# Side-chain replacements in a minibinder against QueE

The target is 7-carboxy-7-deazaguanine synthase (QueE) from Hyperthermus butylicus.

Target sequence: MSRSARRKTSALNTVLRVVEVFASIQGEGPFTGTYSVFVRLAGCNLRCPFCDTRYAWSLEAGKPLGVEELVEEIARYEPSLVVITGGEPLLQRHPLNSLVEGLESLGLRVQLETNGILPAPARDEQLWRVYHVVSPKDVPVRVPGAKLHPSWVDYARATGRAWFKFLVANEQHVREVAEYVAKLGIPRSRVYIMPLTPEKLDMKELLELHSRIASLAVKWRLNFSPRLHLLVQLP

Starting binder: SPEDVIREIDETLAKVWELTAKALEAARRGNLEEAARYLREALELMRKAAELARRIGHEELEREIRWYIELIERLIEIIREQRE

Predicted complex (target, then binder):
């Protein structure tokens, strides 16, 4: 086991502000159903009205953890996938690249979740080689300042390692998403629509909403994402 | 008009995130003073956006911008702590 490359990183560049680390199932997007470890990073550059992780918005919500220590903690779970989420993980871009390097050195598969406001990875970044699920927040409900950086479409085309996921409540929302992705040149095979779940749904209502949005996905020839963790009552 | 002011705020927020991206890249390259300079410029733009939101009485947007100000201030502090 080589530790020499990690020791060359500055102390601050090897520290991430982390809200929580936990094992669960990836409930959304292309890796739905995968046994995963979630790493929630502190800080976000949006204040979405639909956010269900508001506790991660402040950088102060995170505890500083060394990247090497975090890699060891993650590895003990023996995950099939490491999901890096937040807030917005790309606010901690440099130490995040160090984390990805450590995880990849152990053969661990990594997926990033991002709102796509900050640019896609450059070719010389460790993040270039991982999977990305990009959730633009300028459609169907526009959040101020939430403009998708155009580099994400170029990155998806160049690498095949990015998908785009949209919360929708009804067919008008799906129409808006379809128009948006067509305008940006995002192929349908890279697009997921997912139910926008209100806070107070019972299980019957949750299943009915999933059925409605799944039917719309078929009608509009888009991929469907469940919120599987809600259906099976996992974090 | 209020719609014109809201459009100006939105454009300003987009510029703030461009500056933040430049700061994060500079920090990745080890150029911590350059990173701090980009973030201070972003902070100045964000303060102008907050004043615009206040002028048109848009309380929700002003609160969001104040939250973003705190975020950028904390990022500047993190950069300064790295310089030791």
């Amino acid at each position: 086991m080589s530790r020499s490359a990690r020791r060359k990183t500055s102390a601050l560049n090897t520290v991430l502000r982390v809200v929580e680390v936990f094992a669960s199932i990836q409930g959304e997007g292309p890796f739905t159903g995968t046994y995963s470890v979630f790493v929630r990073l502190a800080g976000c550059n949006l204040r979405c009205p639909f956010c269900d992780t508001r506790y991660a918005w402040s950088l102060e919500a995170g505890k500083p953890l060394g990247v090497e220590e975090l890699v060891e903690e993650i590895a003990r779970y023996e995950p099939s996938l490491v999901v890096i989420t937040g807030g917005e993980p790309l606010l901690q871009r440099h130490p995040l690249n160090s984390l990805v390097e450590g995880l990849e050195s152990l053969g661990l598969r990594v997926q990033l979740e991002t709102n796509g406001i900050l640019p896609a990875p450059a070719r010389d970044e460790q993040l270039w080689r991982v999977y990305h699920v990009v959730s633009p927040k300028d459609v169907p409900v526009r959040v101020p300042g939430a403009k998708l950086h155009p580099s994400w479409v170029d990155y998806a085309r160049a690498t095949g390692r990015a998908w785009f996921k949209f919360l929708v409540a009804n067919e008008q929302h799906v129409r808006e998403v379809a128009e948006y992705v067509a305008k940006l040149g995002i192929p349908r095979s890279r697009v997921y629509i997912m139910p926008l779940t209100p806070e107070k749904l019972d299980m019957k209502e949750l299943l009915e909403l999933h059925s409605r949005i799944a039917s719309l996905a078929v009608k509009w020839r888009l991929n469907f994402s469940p919120r599987l963790h809600l259906l099976v009552q996992l974090p | 008009s209020p719609e014109d002011v809201i459009r100006e705020i939105d454009e300003t927020l987009a510029k703030v995130w461009e500056l933040t991206a430049k700061a994060l890249e500079a920090a990745r390259r080890g150029n911590l003073e350059e990173a701090a300079r980009y973030l201070r410029e972003a902070l100045e733009l964000m303060r102008k956006a907050a004043e615009l939101a206040r002028r048109i009485g848009h309380e929700e947007l002003e609160r969001e911008i104040r939250w973003y100000i705190e975020l950028i201030e904390r990022l500047i502090e993190i950069i300064r702590e790295q310089r030791e």

All structures and binding outcomes here come from computation, not from measurement.

## E64L+Y68S

Problem: On binder helix 3, E64 rests against target R47, while Y68 touches target N45 and L46 and hydrogen-bonds to R47's backbone. What do leucine and serine do here?

Solution: The variant is predicted to bind far worse than the start. It has no reliable pose, and neither replacement can be blamed alone.

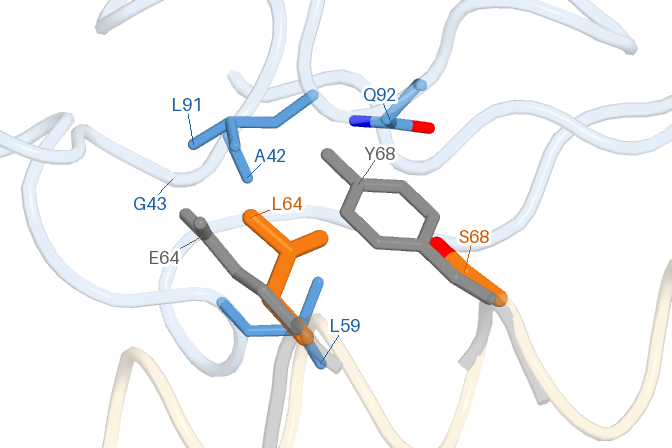
E64L+Y68S, with the old binder overlaid on the new pose, old side chains gray, new ones orange, and target residues including L59, L91 and Q92 blue. The close-ups each come from a single predicted structure, whose polar contacts are dashed; some don't hold up in repeat predictions, and the text doesn't count them.

## E60Y+W67E

Problem: Binder E60 has no lasting contact, and W67 lies against target C44 and W57. How do tyrosine and glutamate compare?

Solution: This is a better predicted binder and becomes the current lead. Y60 only grazes target R47, while E67 packs against it and forms a salt bridge. That charge pairing may help, although the replacements are not separated.

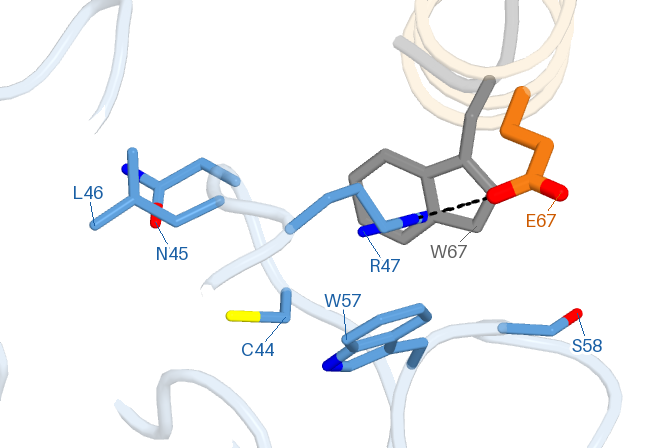
W67E beside target C44, R47 and W57.

## L24Y+Y60E

Problem: L24, on binder helix 1, meets target L91 and L118, and Y60 brushes target R47. What if they become tyrosine and glutamate?

Solution: The variant comes out behind the current lead in the prediction. Y24 contacts target R93 instead, and binder E60 has no stable partner. Leaving the hydrophobic leucine pair may contribute.

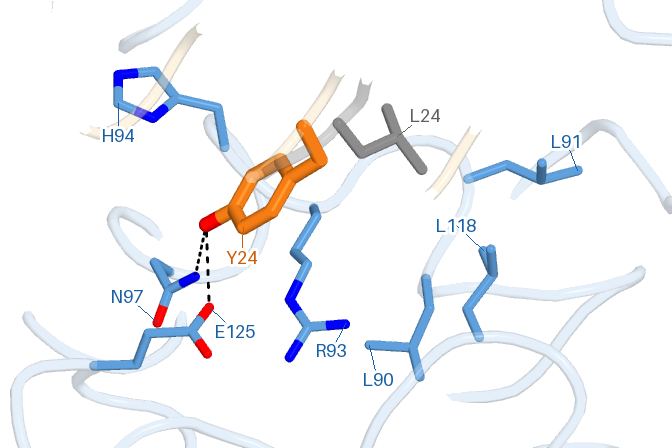
L24Y among target L91, R93 and L118.

## A21L

Problem: Binder A21, on helix 1, sits against target P119. How does the larger leucine fare?

Solution: It makes a far poorer predicted binder, with no dependable placement on the target. There is probably room for little more than alanine's methyl group.

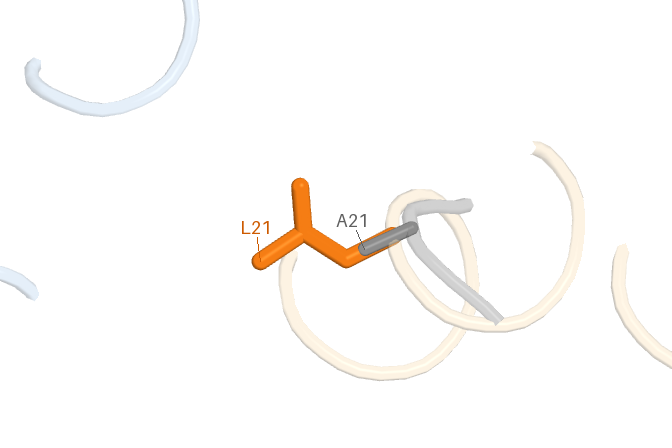
A21L, with the old binder overlaid on the new pose.

## E64Y

Problem: Binder E64 lies against target R47. What does an aromatic ring change?

Solution: The variant is predicted to bind much worse. Y64 touches target L46, R47 and P144 and hydrogen-bonds to P144's backbone. However, binder L13 loses P144, and Y68 loses its packing and hydrogen bond with R47. The new contacts seem to displace more valuable ones.

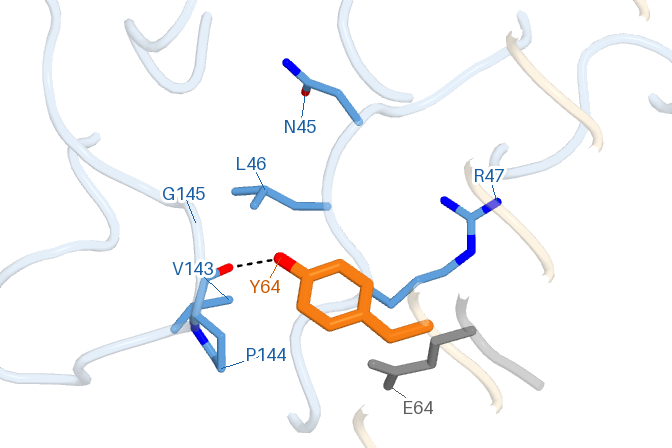
E64Y with target L46, R47 and P144.

## Y60D

Problem: Binder Y60, on helix 3, only skims target R47. What happens with aspartate?

Solution: Y60D comes out ahead in the prediction and becomes the current lead. D60 makes no persistent contact, so contacts do not explain the gain. Longer-range attraction to R47 is one possibility.

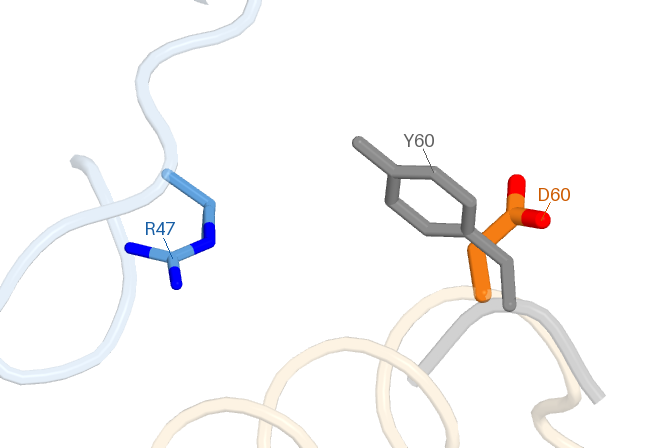
Y60D with target R47.

## D60E+I78W

Problem: Binder D60 has no regular partner, and I78, further along helix 3, lightly touches target L59. Does enlarging both matter?

Solution: The prediction is about level, and the current lead stays. Binder E60 remains free, while W78 reaches target L12 and binder E18 gains a salt bridge to target K147. Added contacts need not improve predicted binding.

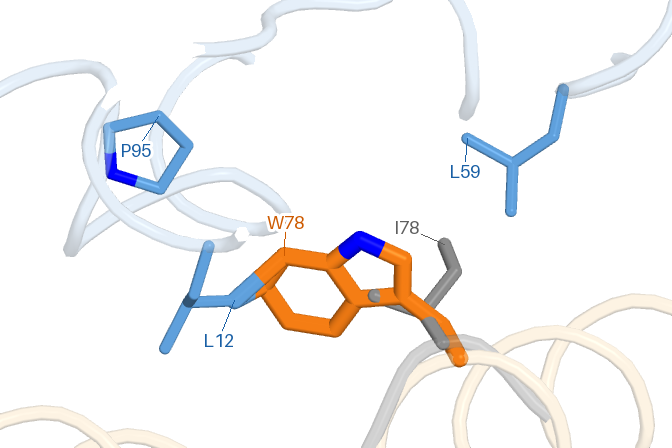
I78W with target L12, L59 and P95.

## L13H

Problem: Binder L13, on helix 1, covers the target loop residues P144 and G145. How does histidine compare?

Solution: The variant falls far behind in the prediction. H13 keeps only G145, and binder D10 loses its hydrogen bond to that residue's backbone. A polar ring probably suits the nonpolar proline less well than leucine does.

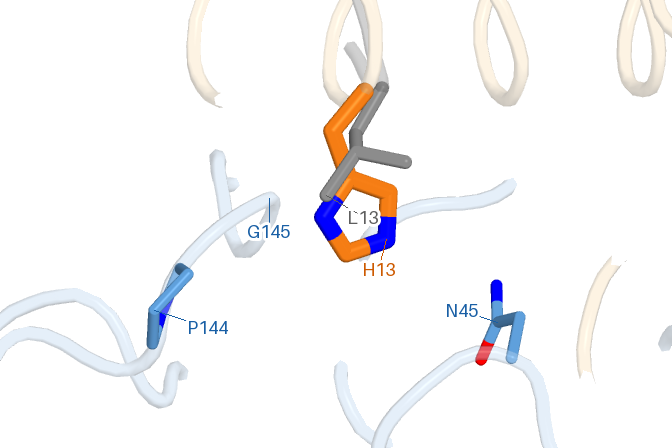
L13H beside target N45, P144 and G145.

## E25Y+D60E

Problem: Neither binder E25, on helix 1, nor D60 consistently touches the target. What follows from tyrosine and glutamate?

Solution: The result is a poorer predicted binder. Neither new residue finds a steady partner, so their contacts offer no explanation. Elsewhere, binder L13 loses target P144, which may point to an indirect effect.

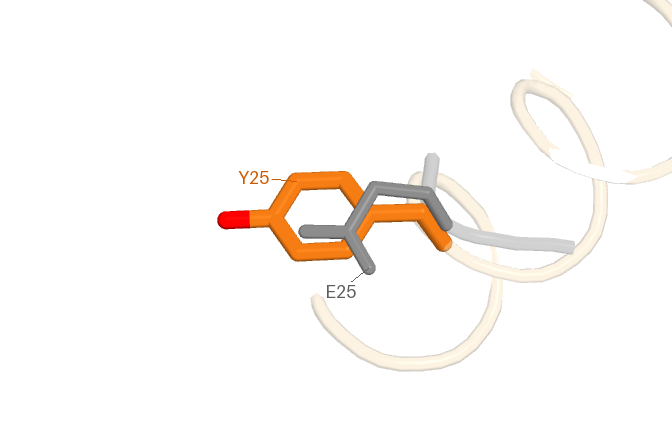
E25Y, with no target residue near enough to draw.

## W17F+D60E

Problem: Binder W17, on helix 1, lies against target N45 and I117 and hydrogen-bonds to N45's backbone, while D60 is free. What do phenylalanine and glutamate bring?

Solution: This pair is predicted to bind far worse. F17 touches target N45, L46, I117 and G145, but lacks tryptophan's ring NH and loses the hydrogen bond. Binder E60 stays free, and E67 stops packing against target R47. Losing tryptophan is a plausible cause, though it is not tested alone.

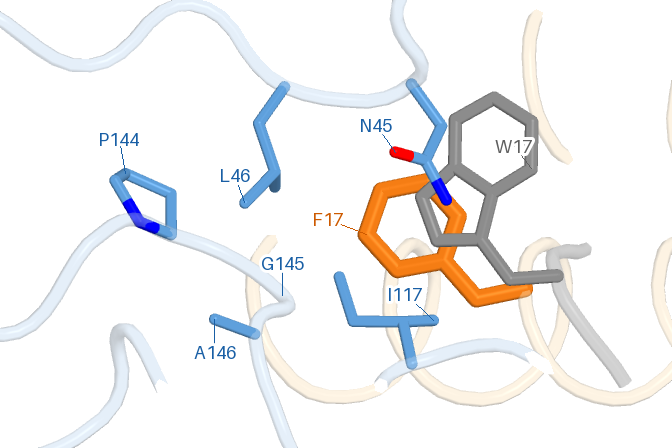
W17F among target N45, L46, I117 and G145.

## A27E

Problem: Binder A27, on helix 1, has no sustained target contact. What does glutamate do there?

Solution: The variant comes out slightly ahead in the prediction and becomes the current lead. The longer side chain reaches target H94, while binder L24 and L75 pick up target L118 and L59, respectively. This extra packing may explain the small gain.

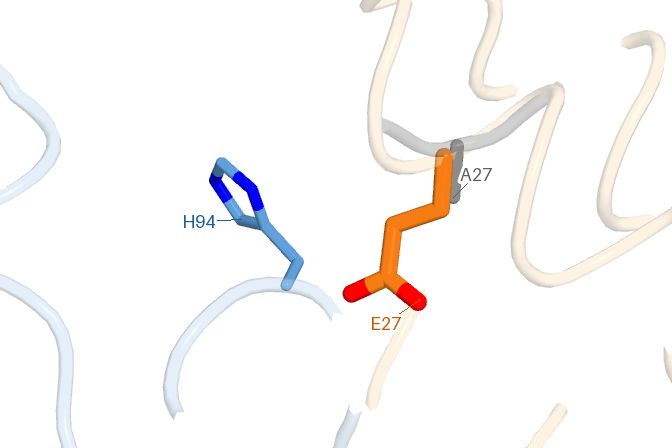
A27E with target H94.

## L24V+Y68D+R74Y

Problem: Binder L24 meets target L91 and L118, and Y68 spans target N45 to R47 with a backbone hydrogen bond. Binder R74, on helix 3, forms a salt bridge with target E60 near the like-charged target R17. How do valine, aspartate and tyrosine fare together?

Solution: They give a much poorer predicted binder, and the pose shifts. V24 touches target R93 and P119, D68 forms a salt bridge with target R47, and Y74 meets target L59 and Q92. Binder L13 loses target P144 and G145. A salt bridge may not make up for Y68's broad packing, but the three effects cannot be separated.

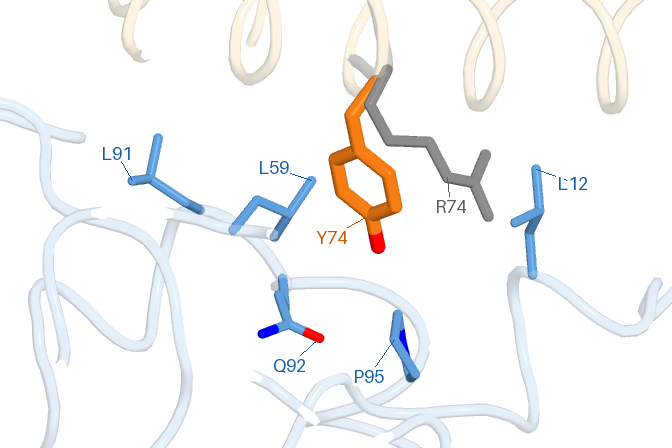
R74Y with target L59 and Q92, the old binder overlaid on the new pose.

## E27A+D60E+E64M

Problem: Binder E27 touches target H94, D60 is free, and E64 rests on target R47. What comes of alanine, glutamate and methionine?

Solution: The variant is predicted to bind worse than the current lead. A27 leaves H94 and only grazes target L12, binder E60 stays free, and M64 touches target R47 and P144. Removing negative charge beside R47 may contribute, as may undoing A27E.

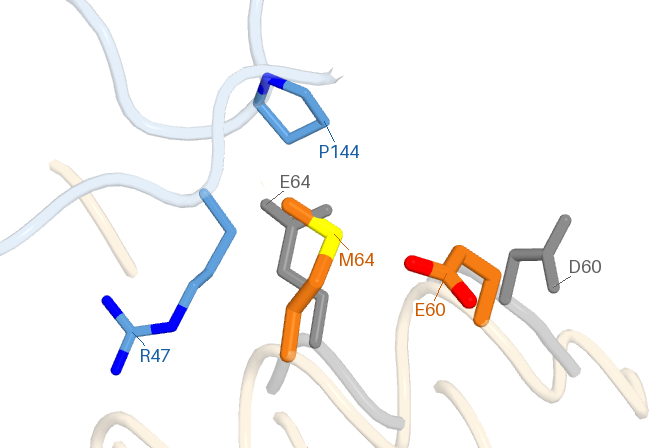
E64M and D60E with target R47 and P144.

## E27A+D60E+L75F

Problem: Binder E27 contacts target H94, D60 has no partner, and L75, on helix 3, leans on target L59. What about alanine, glutamate and phenylalanine?

Solution: The combination comes out behind in the prediction. Binder A27 and E60 make no lasting contact, while F75 moves to target L91, which binder L24 loses. The ring may compete with L24, though its effect is not isolated.

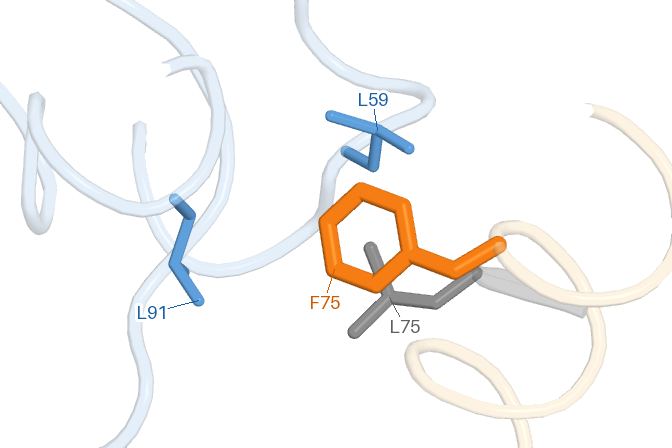
L75F with target L59 and L91.

## A27E+E60D+W67E

The best design carries these three replacements and is predicted to bind far better than the start, with a confidently modelled interface.

Final binder: SPEDVIREIDETLAKVWELTAKALEAERRGNLEEAARYLREALELMRKAAELARRIGHEDLEREIREYIELIERLIEIIREQRE

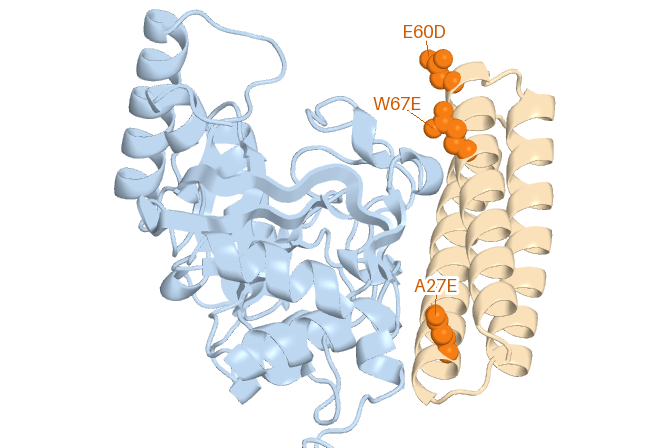
The whole final complex, with the target pale blue, the binder pale orange and the side chains of A27E+E60D+W67E as orange spheres.

## What this target wants

On binder helix 1, the predictions favor mostly nonpolar side chains matched in size to the target's surface: L13 against P144 and G145, W17 against N45 and I117, small A21 against P119, and L24 against L91 and L118. Around them, binder D10 hydrogen-bonds to target G145, E27 reaches target H94 for a slight gain, and R28 and R29 form salt bridges with the target's D124–E125 patch.

On helix 3, they favor Y68 along the target's N45–R47 loop, with acidic E64 and E67 beside target R47. Aspartate beats tyrosine at binder position 60, despite lacking a steady contact. Binder L71 and L75 supply hydrophobic packing around target L59.

The clearest things to avoid, each tested alone, are leucine at binder position 21, histidine at 13 and tyrosine at 64. Replacing binder W17, L24 or Y68 also looks unfavorable, though that evidence comes only from combined replacements.